# Nanobody designs against a sulfurtransferase

The target is a sulfurtransferase from Gammaproteobacteria incertae sedis.

Target sequence: MGNLLTGEKPLAFDHDGFMIDAAEWDEEIAEKIALLDGFNSLTPGQWRVIKCLRGEFQAHQMAPPIPAHVCFITHNEPHCLDTLFTSAKEAWRIAGLPNPGEEAQAYM

Starting nanobody, numbered sequentially along the chain: QVQLQESGGGLVQAGGSLRLSCAASGTITSNTPMGWYRQAPGKEREFVATISYDGITKYADSVKGRFTISRDNAKNTVYLQMNSLKPEDTAVYYCAVIDISLRLNIYWGQGTQVTVSS

All structures and binding outcomes here are computed predictions, and none has been measured.

## S30->Y / N105->G

What happens when the binder gains a ring in CDR1 and loses a side chain in CDR3?

The pair is predicted to be harmful. S30 only grazes target T6, and N105 target K32, yet the variant cannot be placed with confidence. Such light contacts do not explain the loss.

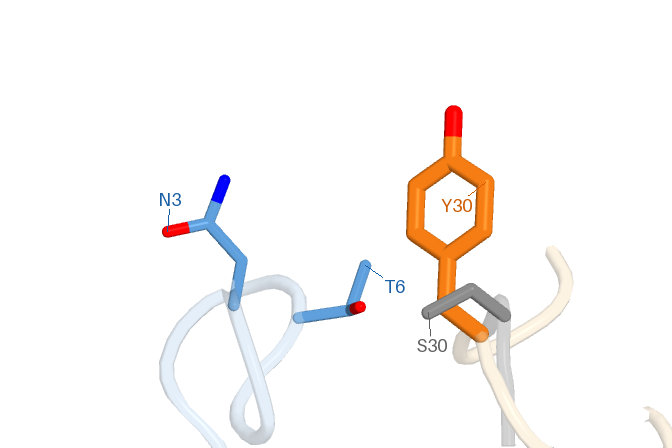
S30->Y is overlaid on the earlier pose near target N3 and T6, with the old side chain gray, the new one orange and target residues blue. Each close-up shows one of several predicted models, with close polar atoms joined by dashes; the text goes by what most predictions agree on, which may be fewer bonds.

## I98->L

Does moving a methyl branch in CDR3 matter?

The swap is computed to be favorable and enters the baseline, the best design so far. I98 rests against target L36, while L98 only brushes K32 and L36. The gain may come from a shifted pose: binder N31 and T50 now hydrogen-bond to the backbones of target H15 and L36, although binder D99 loses its salt bridge to K9.

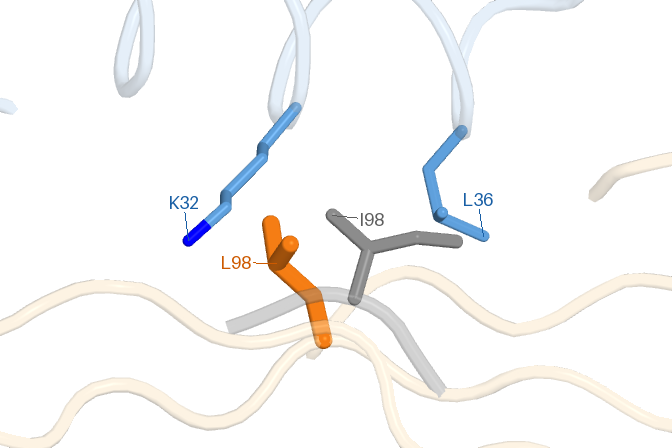
I98->L is shown in the new pose beside target K32 and L36.

## D99->P / L102->W

How does CDR3 respond to a proline and a tryptophan?

These swaps are predicted to be very harmful. D99 has no lasting target contact, but L102 lies against target P10 and shares a backbone hydrogen bond with it. No reliable pose remains. Proline may distort the loop, or tryptophan may crowd it.

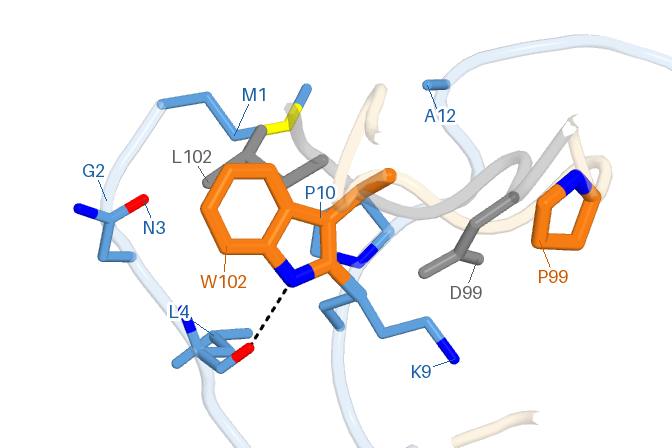
D99->P / L102->W is shown near target K9, P10 and A12.

## I56->R

What does an arginine do at this CDR2 position?

It is computed to be unfavorable. I56 sits against target T86, whereas R56 merely skims T86 and S87, and binder D54 loses its salt bridge to target R93. A compact nonpolar group probably suits the spot better than a long, charged one.

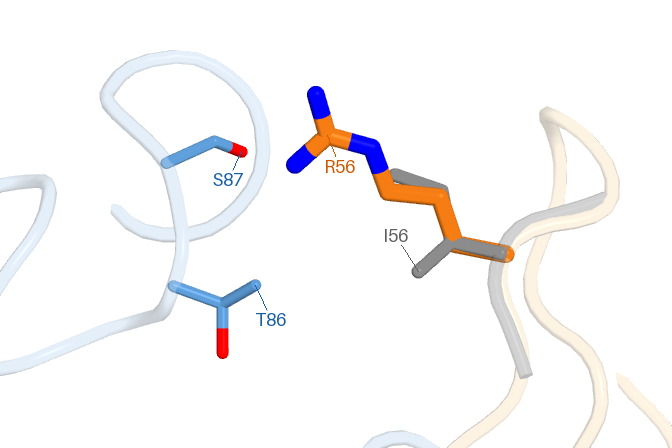
I56->R is shown beside target T86 and S87.

## L102->E / I106->V

How does CDR3 fare with an added acid and a shorter hydrophobic side chain?

Together they are predicted to be helpful, and both join the baseline. E102 trades leucine's contacts with target P10 for packing and a salt bridge with K9. V106 keeps isoleucine's target partners, K32, L35 and L36, while binder A96 and L98 settle against L36. The charge pairing is a plausible contributor, but neither swap is tested alone.

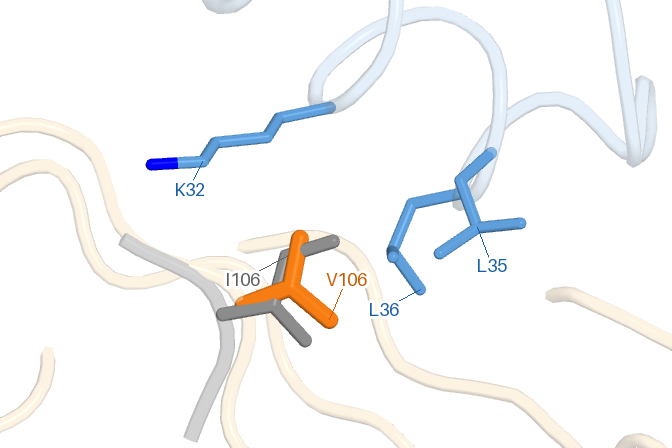
I106->V is shown with target K32, L35 and L36.

## Y53->A

What follows from removing an aromatic ring in CDR2?

The swap is computed to be strongly unfavorable. Y53 leans on target G17 and R93, while A53 makes only a faint contact with H15. In this pose, the broad ring seems to cover a surface that a methyl group cannot reach.

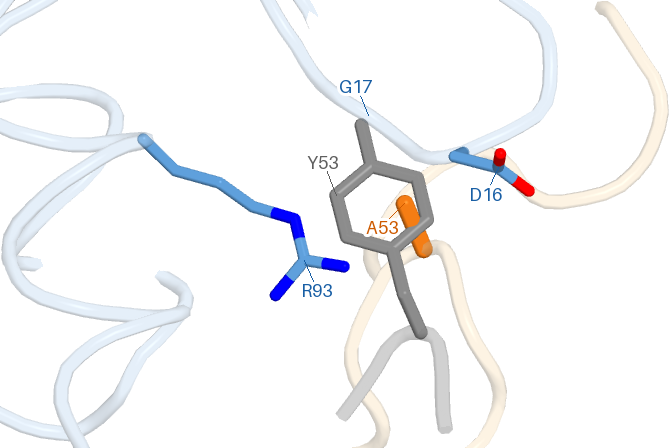
Y53->A is shown near target D16, G17 and R93.

## L98->I

What if the binder's original isoleucine returns?

The reversal is predicted to be very harmful. L98 presses on target L36, but I98 leaves the model without a convincing pose. Both are hydrophobic and equal in size, so the difference probably lies in how their branching fits the current neighbors.

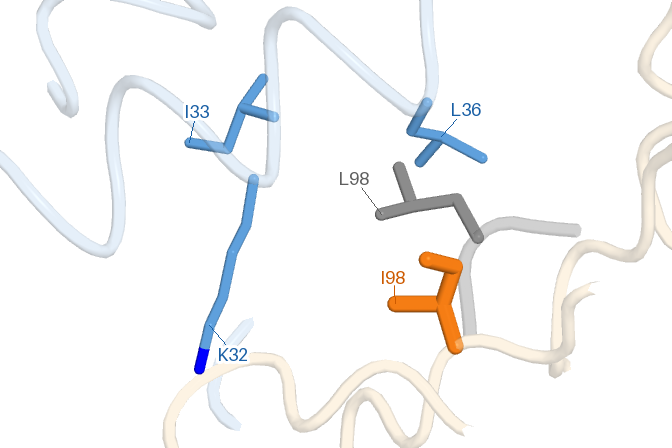
L98->I is shown near target K32, I33 and L36.

## D54->E / L98->N

How do a longer CDR2 acid and a polar CDR3 residue affect the design?

This combination is computed to be highly unfavorable. In the baseline, D54 forms salt bridges with target K89 and R93, and L98 contacts L36. The variant has no dependable pose. Glutamate could misplace the charge, or asparagine could spoil a nonpolar contact.

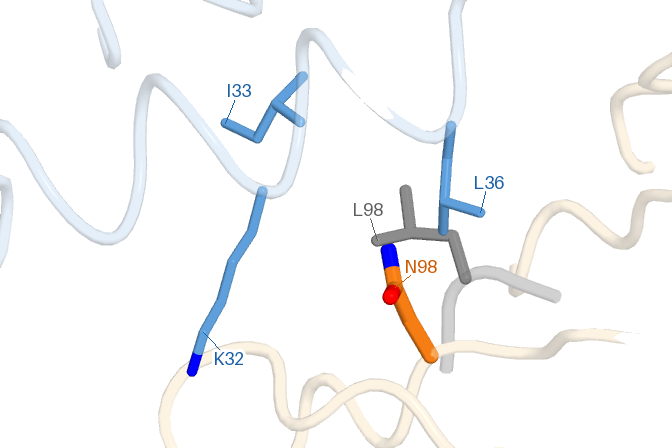
L98->N is shown near target K32, I33 and L36.

## K58->S / L104->E

What comes of a serine in CDR2 and a glutamate in CDR3?

The change is predicted to be severely harmful. K58 hydrogen-bonds to target T86 and the backbone of D37, and L104 nestles against target F13, K32 and I33. The new pose is uncertain. Serine is probably too short for lysine's bonds, and burying glutamate is likely costly, so either could be responsible.

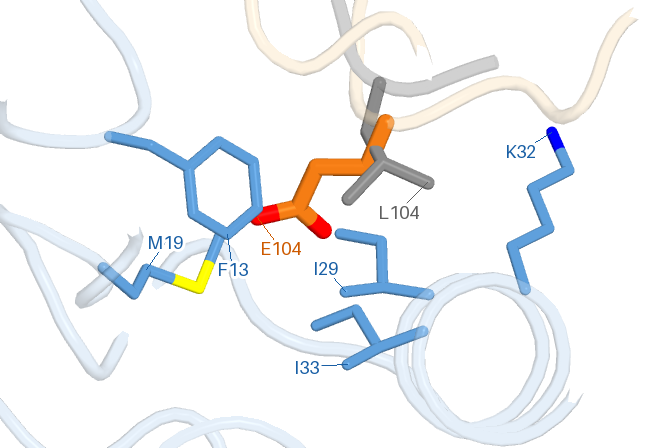
L104->E is overlaid on the earlier pose among target F13, I29, K32 and I33.

## P33->M / Y53->D

What is the effect of methionine in CDR1 alongside aspartate in CDR2?

The pair is computed to be very unfavorable. P33 touches target L36, and Y53 covers G17 and R93, but the variant finds no trustworthy placement. Losing the ring at 53 fits the alanine result, though methionine's part is unknown.

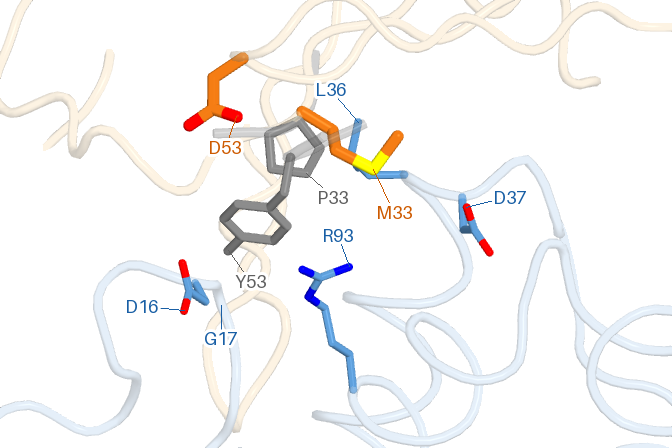
P33->M / Y53->D is overlaid on the earlier pose near target G17, L36 and R93.

## I100->E / L104->K

What happens when two hydrophobic CDR3 residues take opposite charges?

The result is predicted to be very harmful. I100 and L104 both lie against target F13, and L104 also meets K32 and I33. The charged version cannot be positioned reliably. Designs with either charge at 104 fare badly, suggesting a need for nonpolar contact, although each carries another swap.

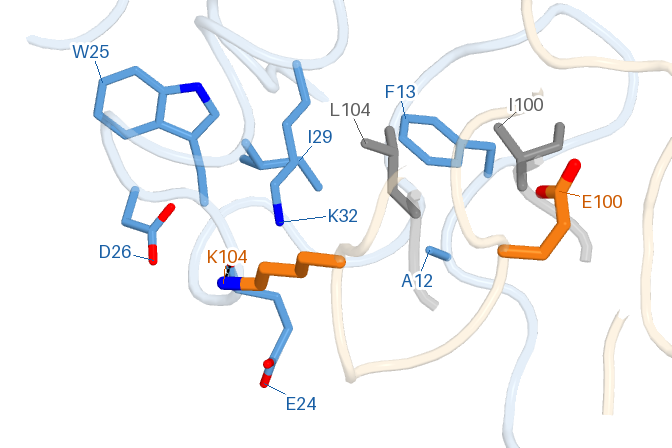
I100->E / L104->K is shown near target A12, F13, I29 and K32.

## P33->Y / L98->I

How does isoleucine at 98 behave alongside a tyrosine in CDR1?

The combination is predicted to be helpful and becomes the baseline. Y33 takes over proline's contact with target L36, and I98 reaches L35 as well as L36. The pose shifts: binder N31 meets target L11, and binder I100 and E102 form backbone hydrogen bonds with A12 and P10, while Y53 leaves G17 and R93. Since L98->I alone is computed to be strongly unfavorable, tyrosine appears to make the difference in this setting.

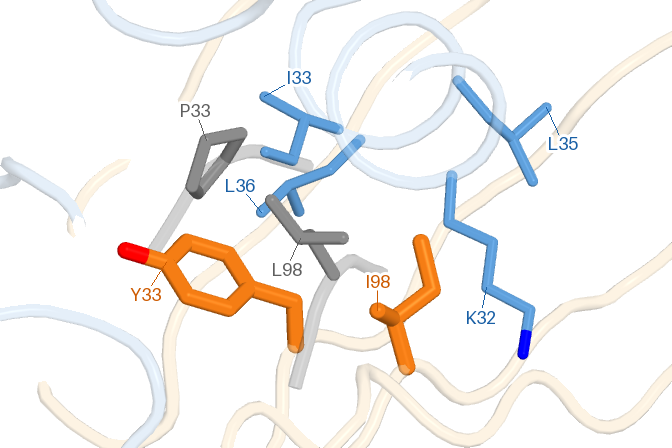
P33->Y / L98->I is shown with target K32, I33, L35 and L36.

## Y33->E

What does glutamate do in place of that tyrosine?

It is computed to be strongly unfavorable. E33 still touches target L36, but binder I100 loses its contact with F13, and the backbone hydrogen bond to K32 passes from binder L104 to R103. A carboxylate is probably a poor neighbor for leucine, and its effect seems to spread into CDR3.

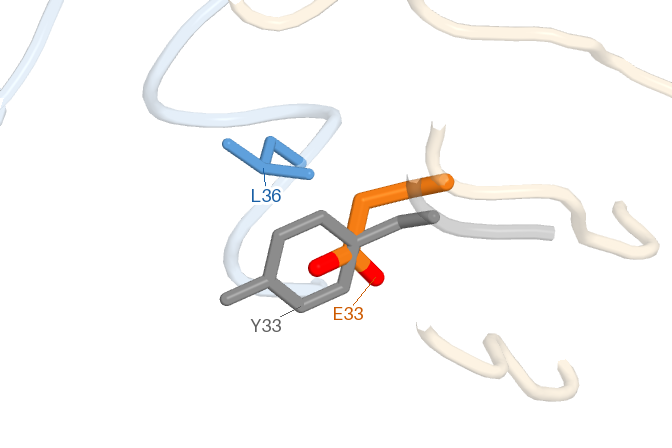
Y33->E is shown beside target L36.

## I98->L / E102->K

How does the design respond to leucine at 98 and a charge reversal at 102?

These swaps are predicted to be very harmful. L98 keeps isoleucine's contacts with target L35 and L36. K102 lies against P10 and E24, giving up glutamate's packing on K9 and its backbone bond to P10. Repulsion from target K9 may contribute, but the leucine cannot be ruled out.

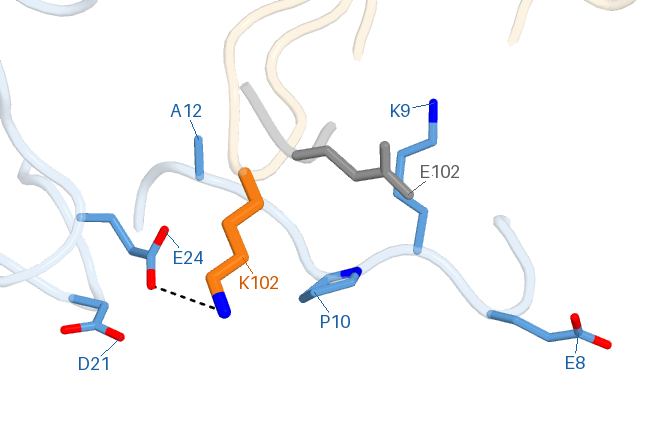
E102->K is shown near target K9, P10 and E24.

## Y33->I / I100->G

What results from smaller side chains in both CDR1 and CDR3?

The pair is computed to be highly unfavorable. Y33 contacts target L36, while I100 rests on F13 and bonds to A12 backbone to backbone. No credible pose emerges. Isoleucine may cover L36 less well, or glycine may loosen the loop and leave F13 exposed.

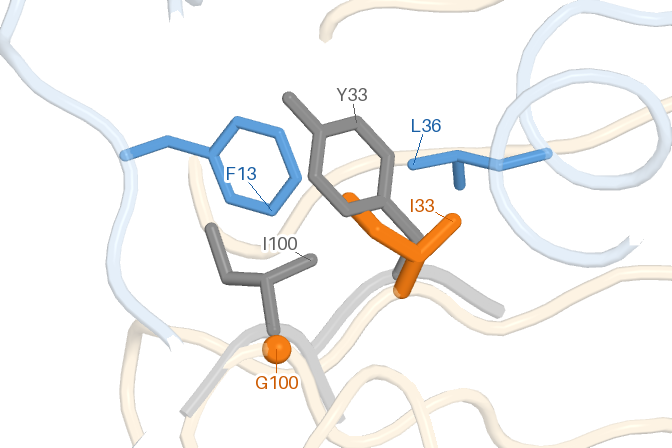
Y33->I / I100->G is shown with target F13 and L36.

## N31->S

Does shortening this polar CDR1 residue matter?

The swap is predicted to be harmless, with no clear gain, so the baseline keeps N31. Asparagine lies against target L11, and serine hardly reaches it, suggesting that this contact contributes little.

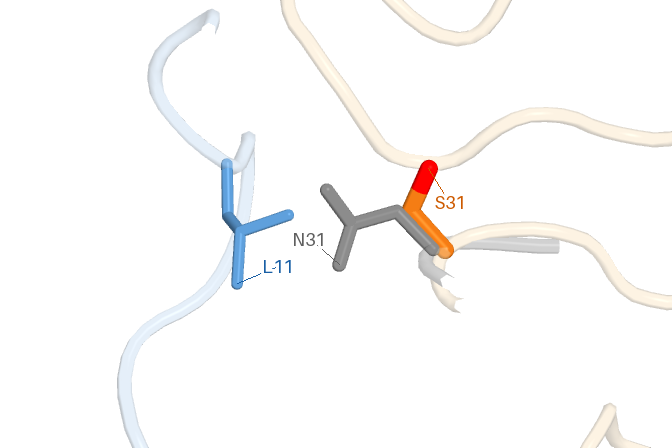
N31->S is shown beside target L11.

## The resulting nanobody

The best design overall carries P33->Y / L102->E / I106->V, with position 98 back at isoleucine. Its predicted binding is far better than that of the starting design, with moderate confidence in the modelled interface.

Final sequence: QVQLQESGGGLVQAGGSLRLSCAASGTITSNTYMGWYRQAPGKEREFVATISYDGITKYADSVKGRFTISRDNAKNTVYLQMNSLKPEDTAVYYCAVIDISERLNVYWGQGTQVTVSS

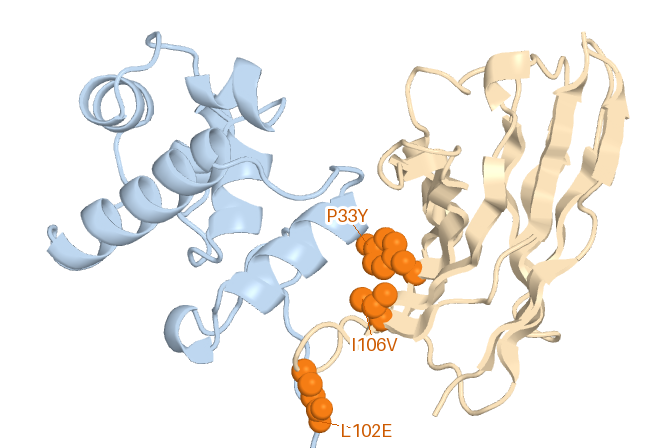
The final complex shows the target in pale blue and the binder in pale orange, with side chains that differ from the start as orange spheres.

## What this target wants from a binder

The predictions favor nonpolar cover for target L35 and L36, supplied by binder Y33, I98 and V106 together with framework Y37 and W108. Tyrosine is preferred to glutamate at 33. The choice between leucine and isoleucine at 98 depends on the neighbors, with isoleucine doing well alongside Y33.

Hydrophobic side chains at binder 100 and 104 appear to suit target F13, with L104 also reaching A12, K32 and I33. Around this core, the favored design places E102 beside target K9 and pairs R103 with target D26. Backbone hydrogen bonds hold CDR3 to target P10 and A12, and binder K58 bonds to the backbone of D37.

The predictions argue against glutamate at 33, arginine at 56 and alanine at 53, although the last two are tested only in an earlier pose. Evidence from paired swaps also discourages charges at 100 and 104, glycine at 100, asparagine at 98 and lysine at 102. Position 31 appears to accept either asparagine or serine.